The target is a YkgJ family cysteine cluster protein from the TACK group.

Target sequence: MTSLNVILPDSGFRCRQCGVCCKSSPPDISFREQEKIEAKGFAGFLEDPNDFSNRAIRRKRDGSCVFFTEENTCQIHDVKPSICRLEPFVIKDIDFKGNRILLALNSLAVKNCKGLCRGKMDASEDITRAAQTIVEDSMEIIAAKMGLPVGDRRVVSLTRKLLCL

Starting minibinder: MMEKVLKTLRKYKEEQGPPIHIVYVVVSILALVLELAEKKRRGEPDALSKEEIAEEGLKKGLKQARSKAERKVVREVTKIMVNDLV

Here is the predicted structure of the unmutated complex.
């Protein structure tokens, strides 16, 4: 599959590591992301390791991600999952024929993310790659759950509909 | 059917934020309900009833749900899918 061109919103961003996104919902991760985290020496971080279809990172009792520390840092920051790298942005639209992904600001993040600013968007290449990875990995996960090949029209349609809420 | 499911997910997104995990749970329910509905449609001797299909879909989704809000989505989505596909 050809890499999708990512259209970034006209927004400045620099992550301040305020911890807001880490506290709200630990991510679901791809198998490739799991391998990267394991290569860093971590284990036992999946919510249900015996259910391969459940890709969620484990939560602490307060609901925050298991990798989130009391110092407002992420223990796996250098190998953060793509969902975490996309914050505070969301996928607004996917045009597979035109090879485009449109990003927008998450409406809740506009109110809460302290890294939003007017200037430049830091790590724009990283955000671009994260969006591409999420679309590709989600399509693989959806195809596997449906028992269909990745290129199946139903998988493509579901991926677009479900990612572009 | 899908329009109602998407409406349920958009409501979740407005209240709870990006719905990535629950999206995968919904796909799991959909895949199971489609499989079981097709067996019933074909008249297979071990085919489940509509009520049994609803129970299996609900069980699948509730096992993966992580919060009260996600369990609510699971219940609503399973009902929608069973009513429209079975």
């Amino acid at each position: 599959m050809t890499s999708l061109n990512v259209i970034l919103p006209d927004s400045g961003f620099r992550c301040r590591q305020c911890g807001v996104c880490c506290k709200s919902s630990p991510p679901d991760i791809s198998f490739r992301e799991q391998e990267k985290i394991e290569a860093k020496g971590f284990a036992g971080f999946l919510e249900d390791p015996n259910d391969f279809s459940n890709r969620a990172i484990r939560r602490k009792r307060d609901g925050s991600c298991v990798f989130f520390t009391e110092e407002n840092t992420c223990q796996i920051h250098d190998v953060k999952p793509s969902i975490c790298r996309l914050e505070p942005f969301v996928i607004k639209d996917i045009d597979f024929k035109g090879n485009r992904i449109l990003l927008a600001l998450n409406s809740l993040a506009v109110k809460n993310c302290k890294g939003l600013c007017r200037g430049k968007m830091d790590a724009s290449e990283d955000i671009t790659r994260a969006a591409q990875t999420i679309v590709e990995d989600s399509m693989e996960i959806i195809a596997a759950k449906m028992g269909l090949p990745v290129g199946d029209r139903r998988v493509v349609s579901l991926t677009r509909k479900l990612l572009c809420l | 059917m899908m329009e109602k499911v998407l409406k349920t997910l958009r409501k979740y997104k407005e209240e709870q934020g990006p719905p990535i995990h629950i999206v995968y749970v919904v796909v799991s329910i959909l895949a199971l309900v489609l499989e079981l509905a097709e067996k019933k449609r074909r008249g297979e001797p071990d085919a489940l009833s509509k009520e049994e299909i609803a129970e299996e879909g609900l069980k699948k989704g509730l096992k993966q749900a992580r919060s009260k809000a996600e369990r609510k989505v699971v219940r609503e989505v399973t009902k929608i899918m069973v009513n429209d596909l079975v």

Every structure here is a prediction, and every binding outcome is computed from those structures rather than measured.

## Step 1: T8->I and E38->R

Once T8->I and E38->R are introduced, predicted binding is neither tighter nor weaker. Binder positions 8 (helix 1) and 38 (helix 2) make no lasting contact with the target before or after, which probably explains the indifference. The starting design remains the incumbent.

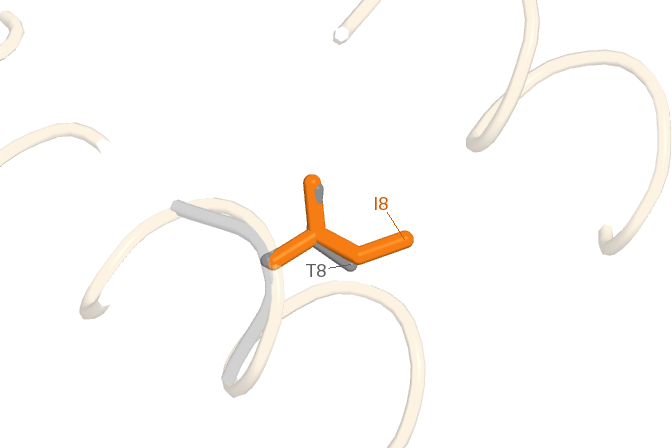
T8->I, with no target residue near enough to draw; close-ups show the old side chain in gray, the new one in orange and target residues in blue. In every panel, a dashed line is a polar contact in that particular model; the text goes by what most predictions agree on, which may be fewer bonds.

## Step 2: Q64->T

The takeaway for Q64->T is that predicted binding holds steady. In binder helix 3, Q64 only grazes target D51, S53 and K145, while the shorter threonine rests against target N54. Trading one peripheral contact for another seems to matter little, and Q64 stays.

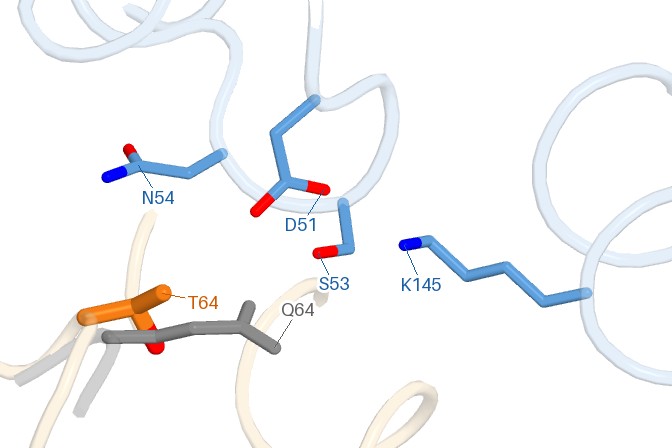
Q64->T with target D51, S53, N54 and K145.

## Step 3: A31->L

Against the target, A31->L makes for a much worse binder in the prediction. A31, in binder helix 2, lies against target M146, and with leucine the complex can no longer be modelled reliably. The likely reason is that this spot has room for a methyl group but not a bulky, branched side chain. The incumbent keeps A31.

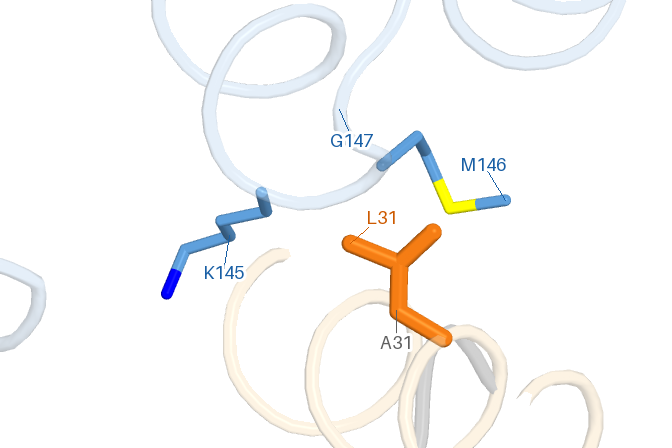
A31->L, overlaid on the earlier design's pose, with target K145, M146 and G147.

## Step 4: L30->H

With L30->H in place, the binder is predicted to bind more weakly. L30, also in helix 2, packs against target M146 and L158, whereas histidine keeps no stable contact. A polar ring is probably a poor partner for this hydrophobic patch, and the substitution is dropped.

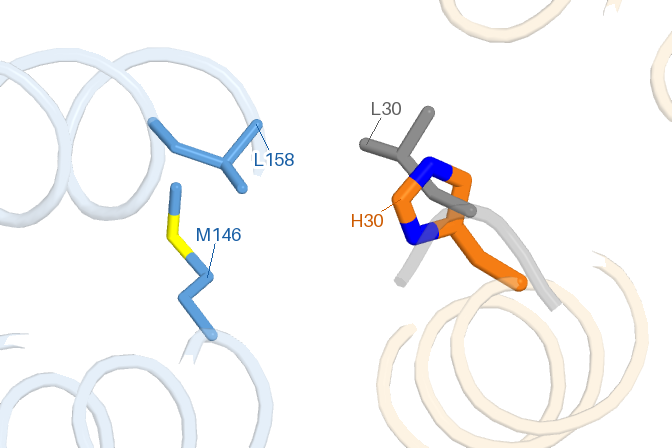
L30->H with target M146 and L158.

## Step 5: Y24->W and V27->Q

For Y24->W with V27->Q, predicted binding deteriorates sharply. In binder helix 2, Y24 lies against target D28 and I141 and hydrogen-bonds to S138, while V27 nestles among target I142, K145 and M146. The variant has no dependable placement on the target. Tryptophan adds bulk and removes the hydroxyl, and glutamine puts an amide in largely nonpolar surroundings. Either could be responsible, and neither is kept.

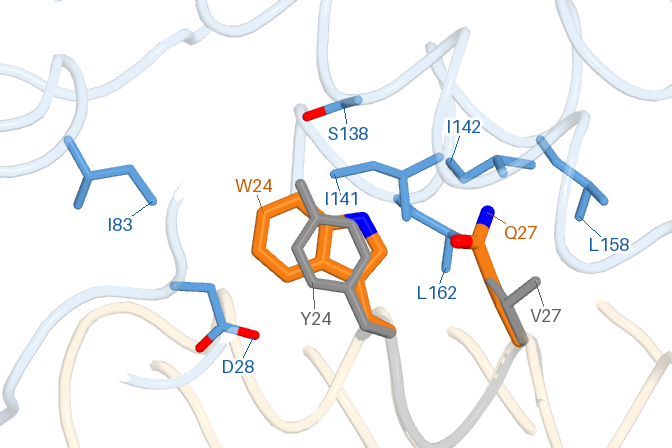
Y24->W and V27->Q, overlaid on the earlier design's pose, with target D28, I83, S138, I141, I142, L158 and L162.

## Step 6: Y24->E

Y24->E makes for a far poorer predicted binder, and is discarded. The model again fails to settle on a binding mode, this time through a change at binder position 24 alone. Glutamate removes the ring that covers target I141 and would bring a negative charge near target D28. Together with step 5, this suggests that the site favors tyrosine's particular shape and hydroxyl.

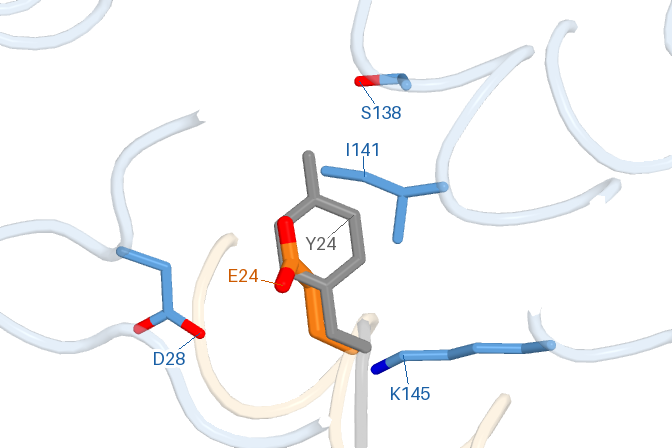
Y24->E with target D28, S138, I141 and K145.

## Step 7: V27->I

Once V27->I is introduced, the modelled binding weakens. Isoleucine still touches target I142 and K145, but it reaches L162 and gives up M146. Since both side chains are hydrophobic and branched, the loss points to a close fit in which even one extra carbon disturbs the packing. V27 stays.

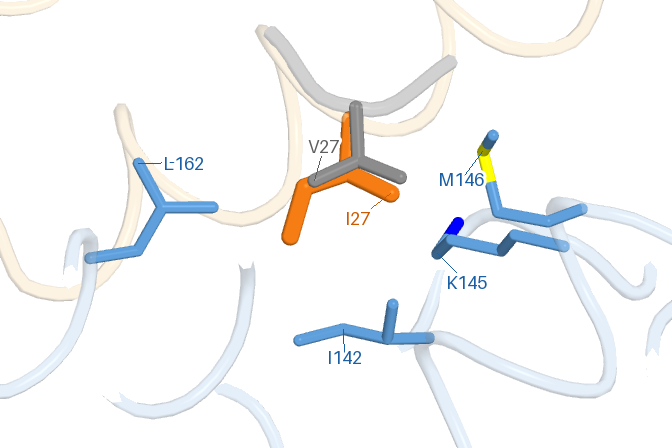
V27->I with target I142, K145, M146 and L162.

## Step 8: P19->Y

The takeaway for P19->Y is that predicted binding improves. In the loop before binder helix 2, P19 packs only on target L165. Tyrosine spreads across V90, L163 and L165 and hydrogen-bonds to the L163 backbone, so it plausibly helps by covering hydrophobic surface while satisfying a polar group. Elsewhere, binder R10 gains contact with target L165, and binder P18 leaves target N106. This variant becomes the incumbent.

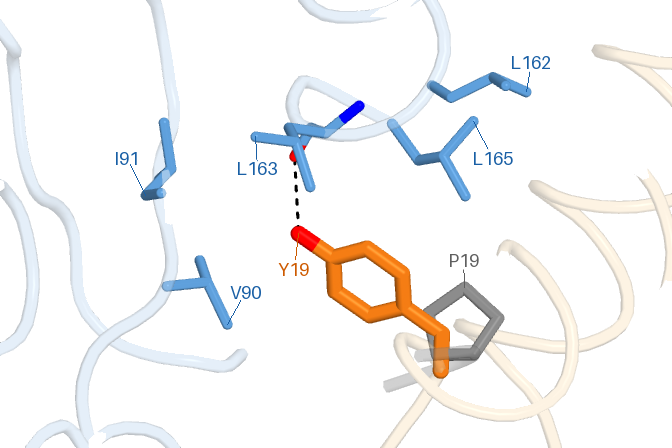
P19->Y with target V90, I91, L162, L163 and L165.

## Step 9: V27->W and K63->Y

Together, V27->W and K63->Y make for a much worse predicted binder. No trustworthy complex emerges. K63, in binder helix 3, only skims target D48 and D51, whereas binder V27 sits where even isoleucine is unfavorable. Crowding by tryptophan is thus the likelier cause, though the pair cannot be separated. Both are dropped.

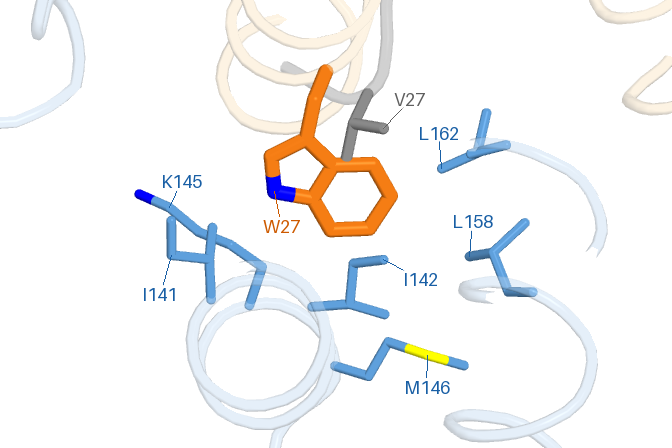
V27->W with target I141, I142, K145, M146, L158 and L162.

## Step 10: L6->V and P18->F

With L6->V and P18->F, the binder is predicted to hold about as tightly as the incumbent. In binder helix 1, L6 packs on target K161, which the shorter valine hardly reaches. In the binder loop, phenylalanine replaces proline's glancing contacts with packing on target S25 and I83. Binder K13 also gains target V90 and the backbone of binder G17 bonds to target N106, while binder R10 loses target L165. Gains and losses may cancel, and neither substitution is kept.

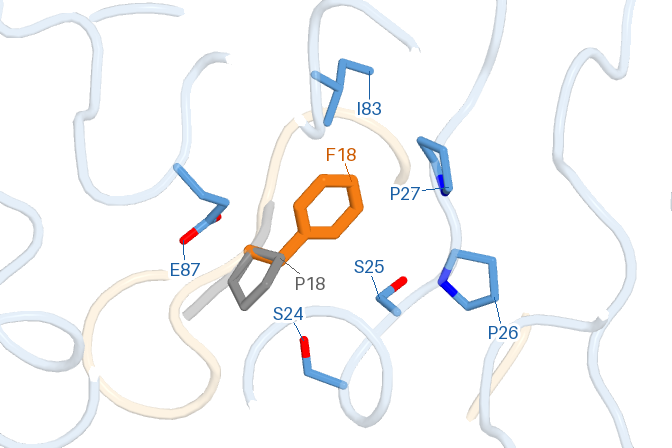
P18->F with target S24, S25, P26, P27, I83 and E87.

## Step 11: Y19->F and K60->Y

For Y19->F with K60->Y, predicted binding falls steeply. Phenylalanine at binder position 19 retains target L165 but loses V90 and L163, including the backbone hydrogen bond. Position 60, in binder helix 3, merely shifts from brushing target S53 to brushing M146. The missing hydroxyl is a plausible cause, but K60->Y may share the blame. The incumbent keeps Y19 and K60.

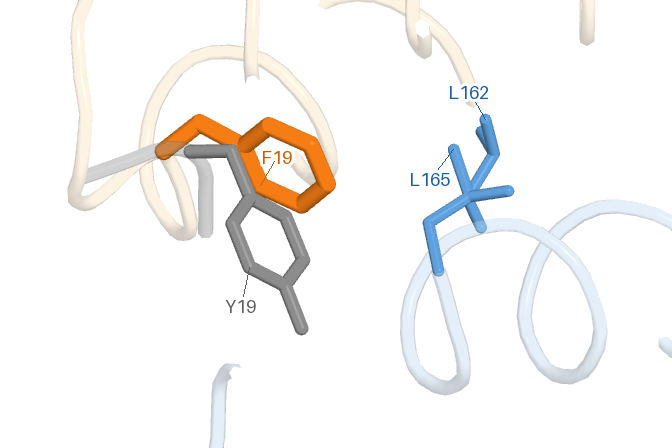
Y19->F, with the old binder overlaid on the new pose, beside target L162 and L165.

## Step 12: Q16->E and S28->D

Against the target, Q16->E and S28->D make for a better predicted binder. Position 16, in binder helix 1, scarcely touches target L108 in either form. In helix 2, S28 hydrogen-bonds to target K145, and aspartate turns this into a salt bridge with added packing. Binder Y24 also comes to rest on that lysine. The charge pair is the likeliest source of the gain, although it is not tested alone here. Both substitutions enter the incumbent.

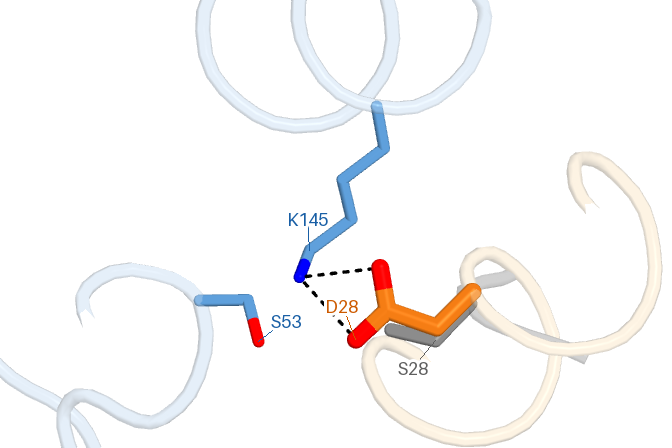
S28->D with target S53 and K145.

## Step 13: D28->Q

Once D28->Q is introduced in the binder, predicted binding becomes weaker. The longer, neutral glutamine gives up the salt bridge and only grazes target S53, N54 and K145. Binder I20, H21 and Q64 lose their packing on target I83, D28 and N54, respectively. New contacts from binder K13 to target D93 and binder Y24 to target I142 apparently do not compensate. This supports the value of a negative charge facing K145, and the aspartate stays.

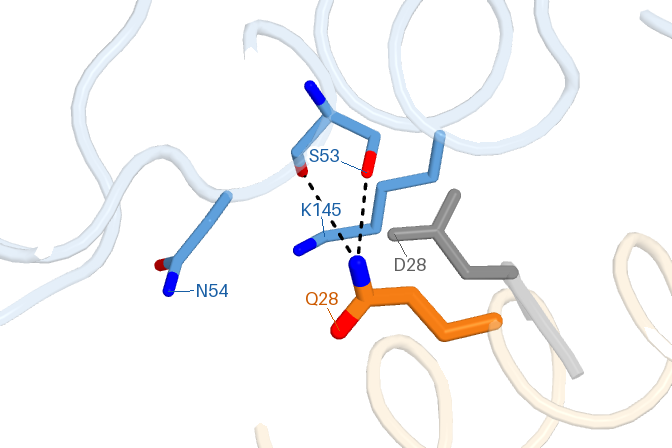
Binder D28->Q with target S53, N54 and K145.

## Step 14: Q64->N

The takeaway for Q64->N is that computed binding barely moves. The incumbent's Q64 now packs on target N54, and asparagine adds a hydrogen bond to it, while binder K63 forms salt bridges with target D48 and D51. These extra contacts bring no clear gain, perhaps because polar groups at the rim are about as well satisfied by water. Q64 is retained.

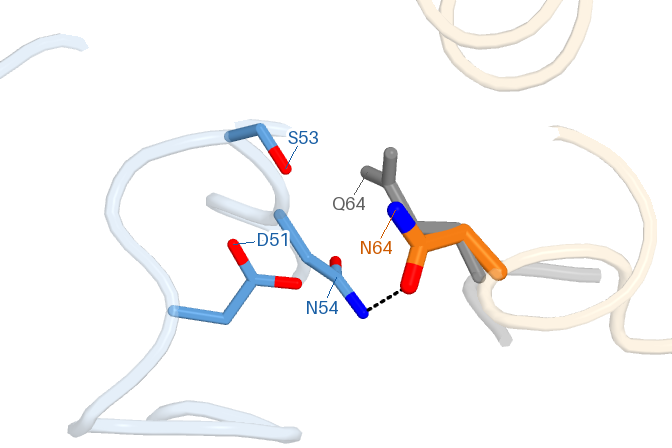
Q64->N with target D51, S53 and N54.

## Step 15: H21->K

H21->K makes for a worse binder in the model. H21, early in binder helix 2, packs on and hydrogen-bonds to target D28. Lysine does not pair with that acid, lying instead on target S25 and P26 with its charge near R59. Binder R66 also loses its hydrogen bonds to the backbone of target P26 and I57 and its backbone bond to R59. Lost bonds and repulsion probably both contribute, and H21 stays.

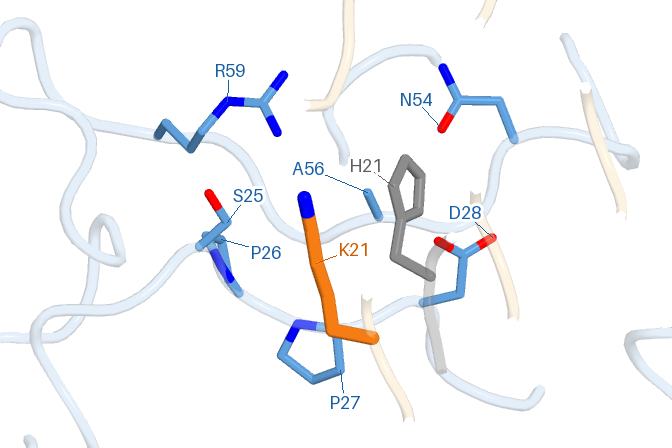
H21->K with target S25, P26, P27, D28, N54, A56 and R59.

## Step 16: R66->Q

With R66->Q, the binder is predicted to bind more tightly. R66, in the loop after binder helix 3, hydrogen-bonds to the backbone of target P26 and I57 but holds a positive charge close to target R59. Glutamine lets go of P26, keeps the bonds to I57 and R59, and both packs on and hydrogen-bonds to target E47. Binder H21 gains contact with target A56. A neutral amide likely preserves the polar network without the repulsion, and Q66 joins the incumbent.

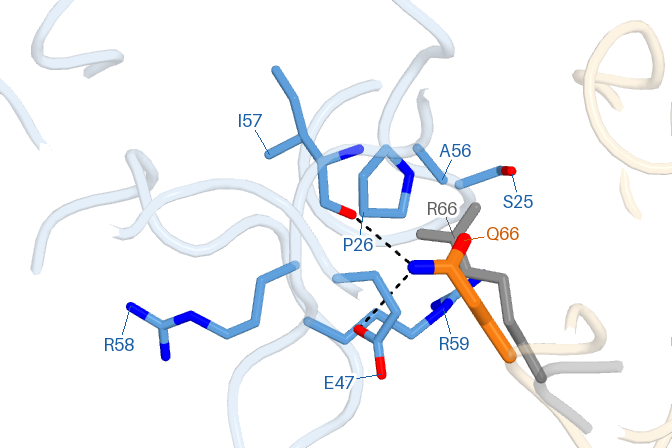
R66->Q with target S25, P26, E47, A56, I57, R58 and R59.

## Step 17: P18->K and L30->M

For P18->K with L30->M, predicted binding improves. In the binder loop, P18 rests on target S24 and S25, whereas lysine hydrogen-bonds to the backbone of target C21 and S25 and packs on S25 and E87. Binder M30 keeps leucine's hydrophobic contacts with target M146 and L158. The new bonds could explain the gain, but so could a better fit by the flexible methionine. Both substitutions are carried forward.

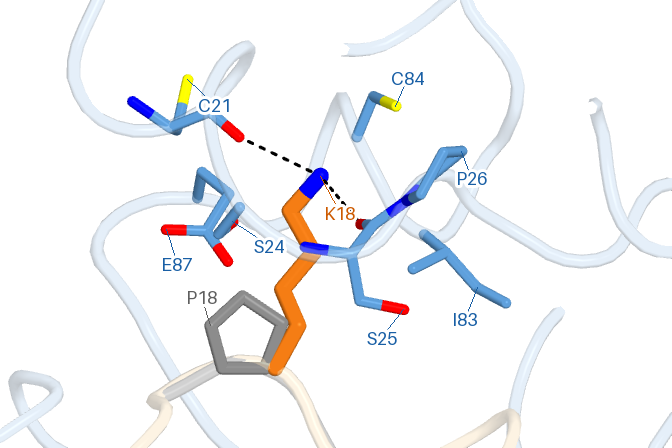
P18->K with target C21, S24, S25, P26, I83, C84 and E87.

## The resulting design

The best design overall carries Q16->E, P18->K, P19->Y, S28->D, L30->M and R66->Q. It is predicted to bind far better than the starting design, with a confidently modelled interface.

Final sequence: MMEKVLKTLRKYKEEEGKYIHIVYVVVDIMALVLELAEKKRRGEPDALSKEEIAEEGLKKGLKQAQSKAERKVVREVTKIMVNDLV

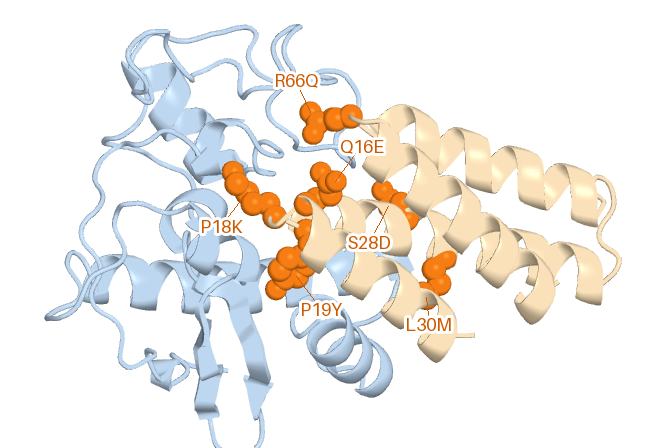
The final complex, with the target in pale blue, the binder in pale orange and side chains that differ from the start as orange spheres.

## What the target wants

The predictions favor a closely fitted binder helix 2. They prefer tyrosine at 24 against target S138 and I141, valine at 27 among target I142, K145 and M146, leucine or methionine at 30 on target M146 and L158, and a small alanine at 31. Beside this core, they favor histidine at 21 for target D28 and aspartate at 28 for target K145.

In the binder's loops, they favor side chains that both pack and hydrogen-bond: tyrosine at 19 by target V90, L163 and L165, glutamine at 66 by target E47, I57 and R59, and possibly lysine at 18 by the backbone of target C21 and S25. Helix 1 adds packing along target L158, K161 and L165, while the changes tried at binder positions 8, 38 and 64 make little predicted difference.

The predictions argue against extra bulk at binder positions 27 and 31, replacing the tyrosine at 24, a polar ring at 30, losing the acid at 28, and positive charge near target R59.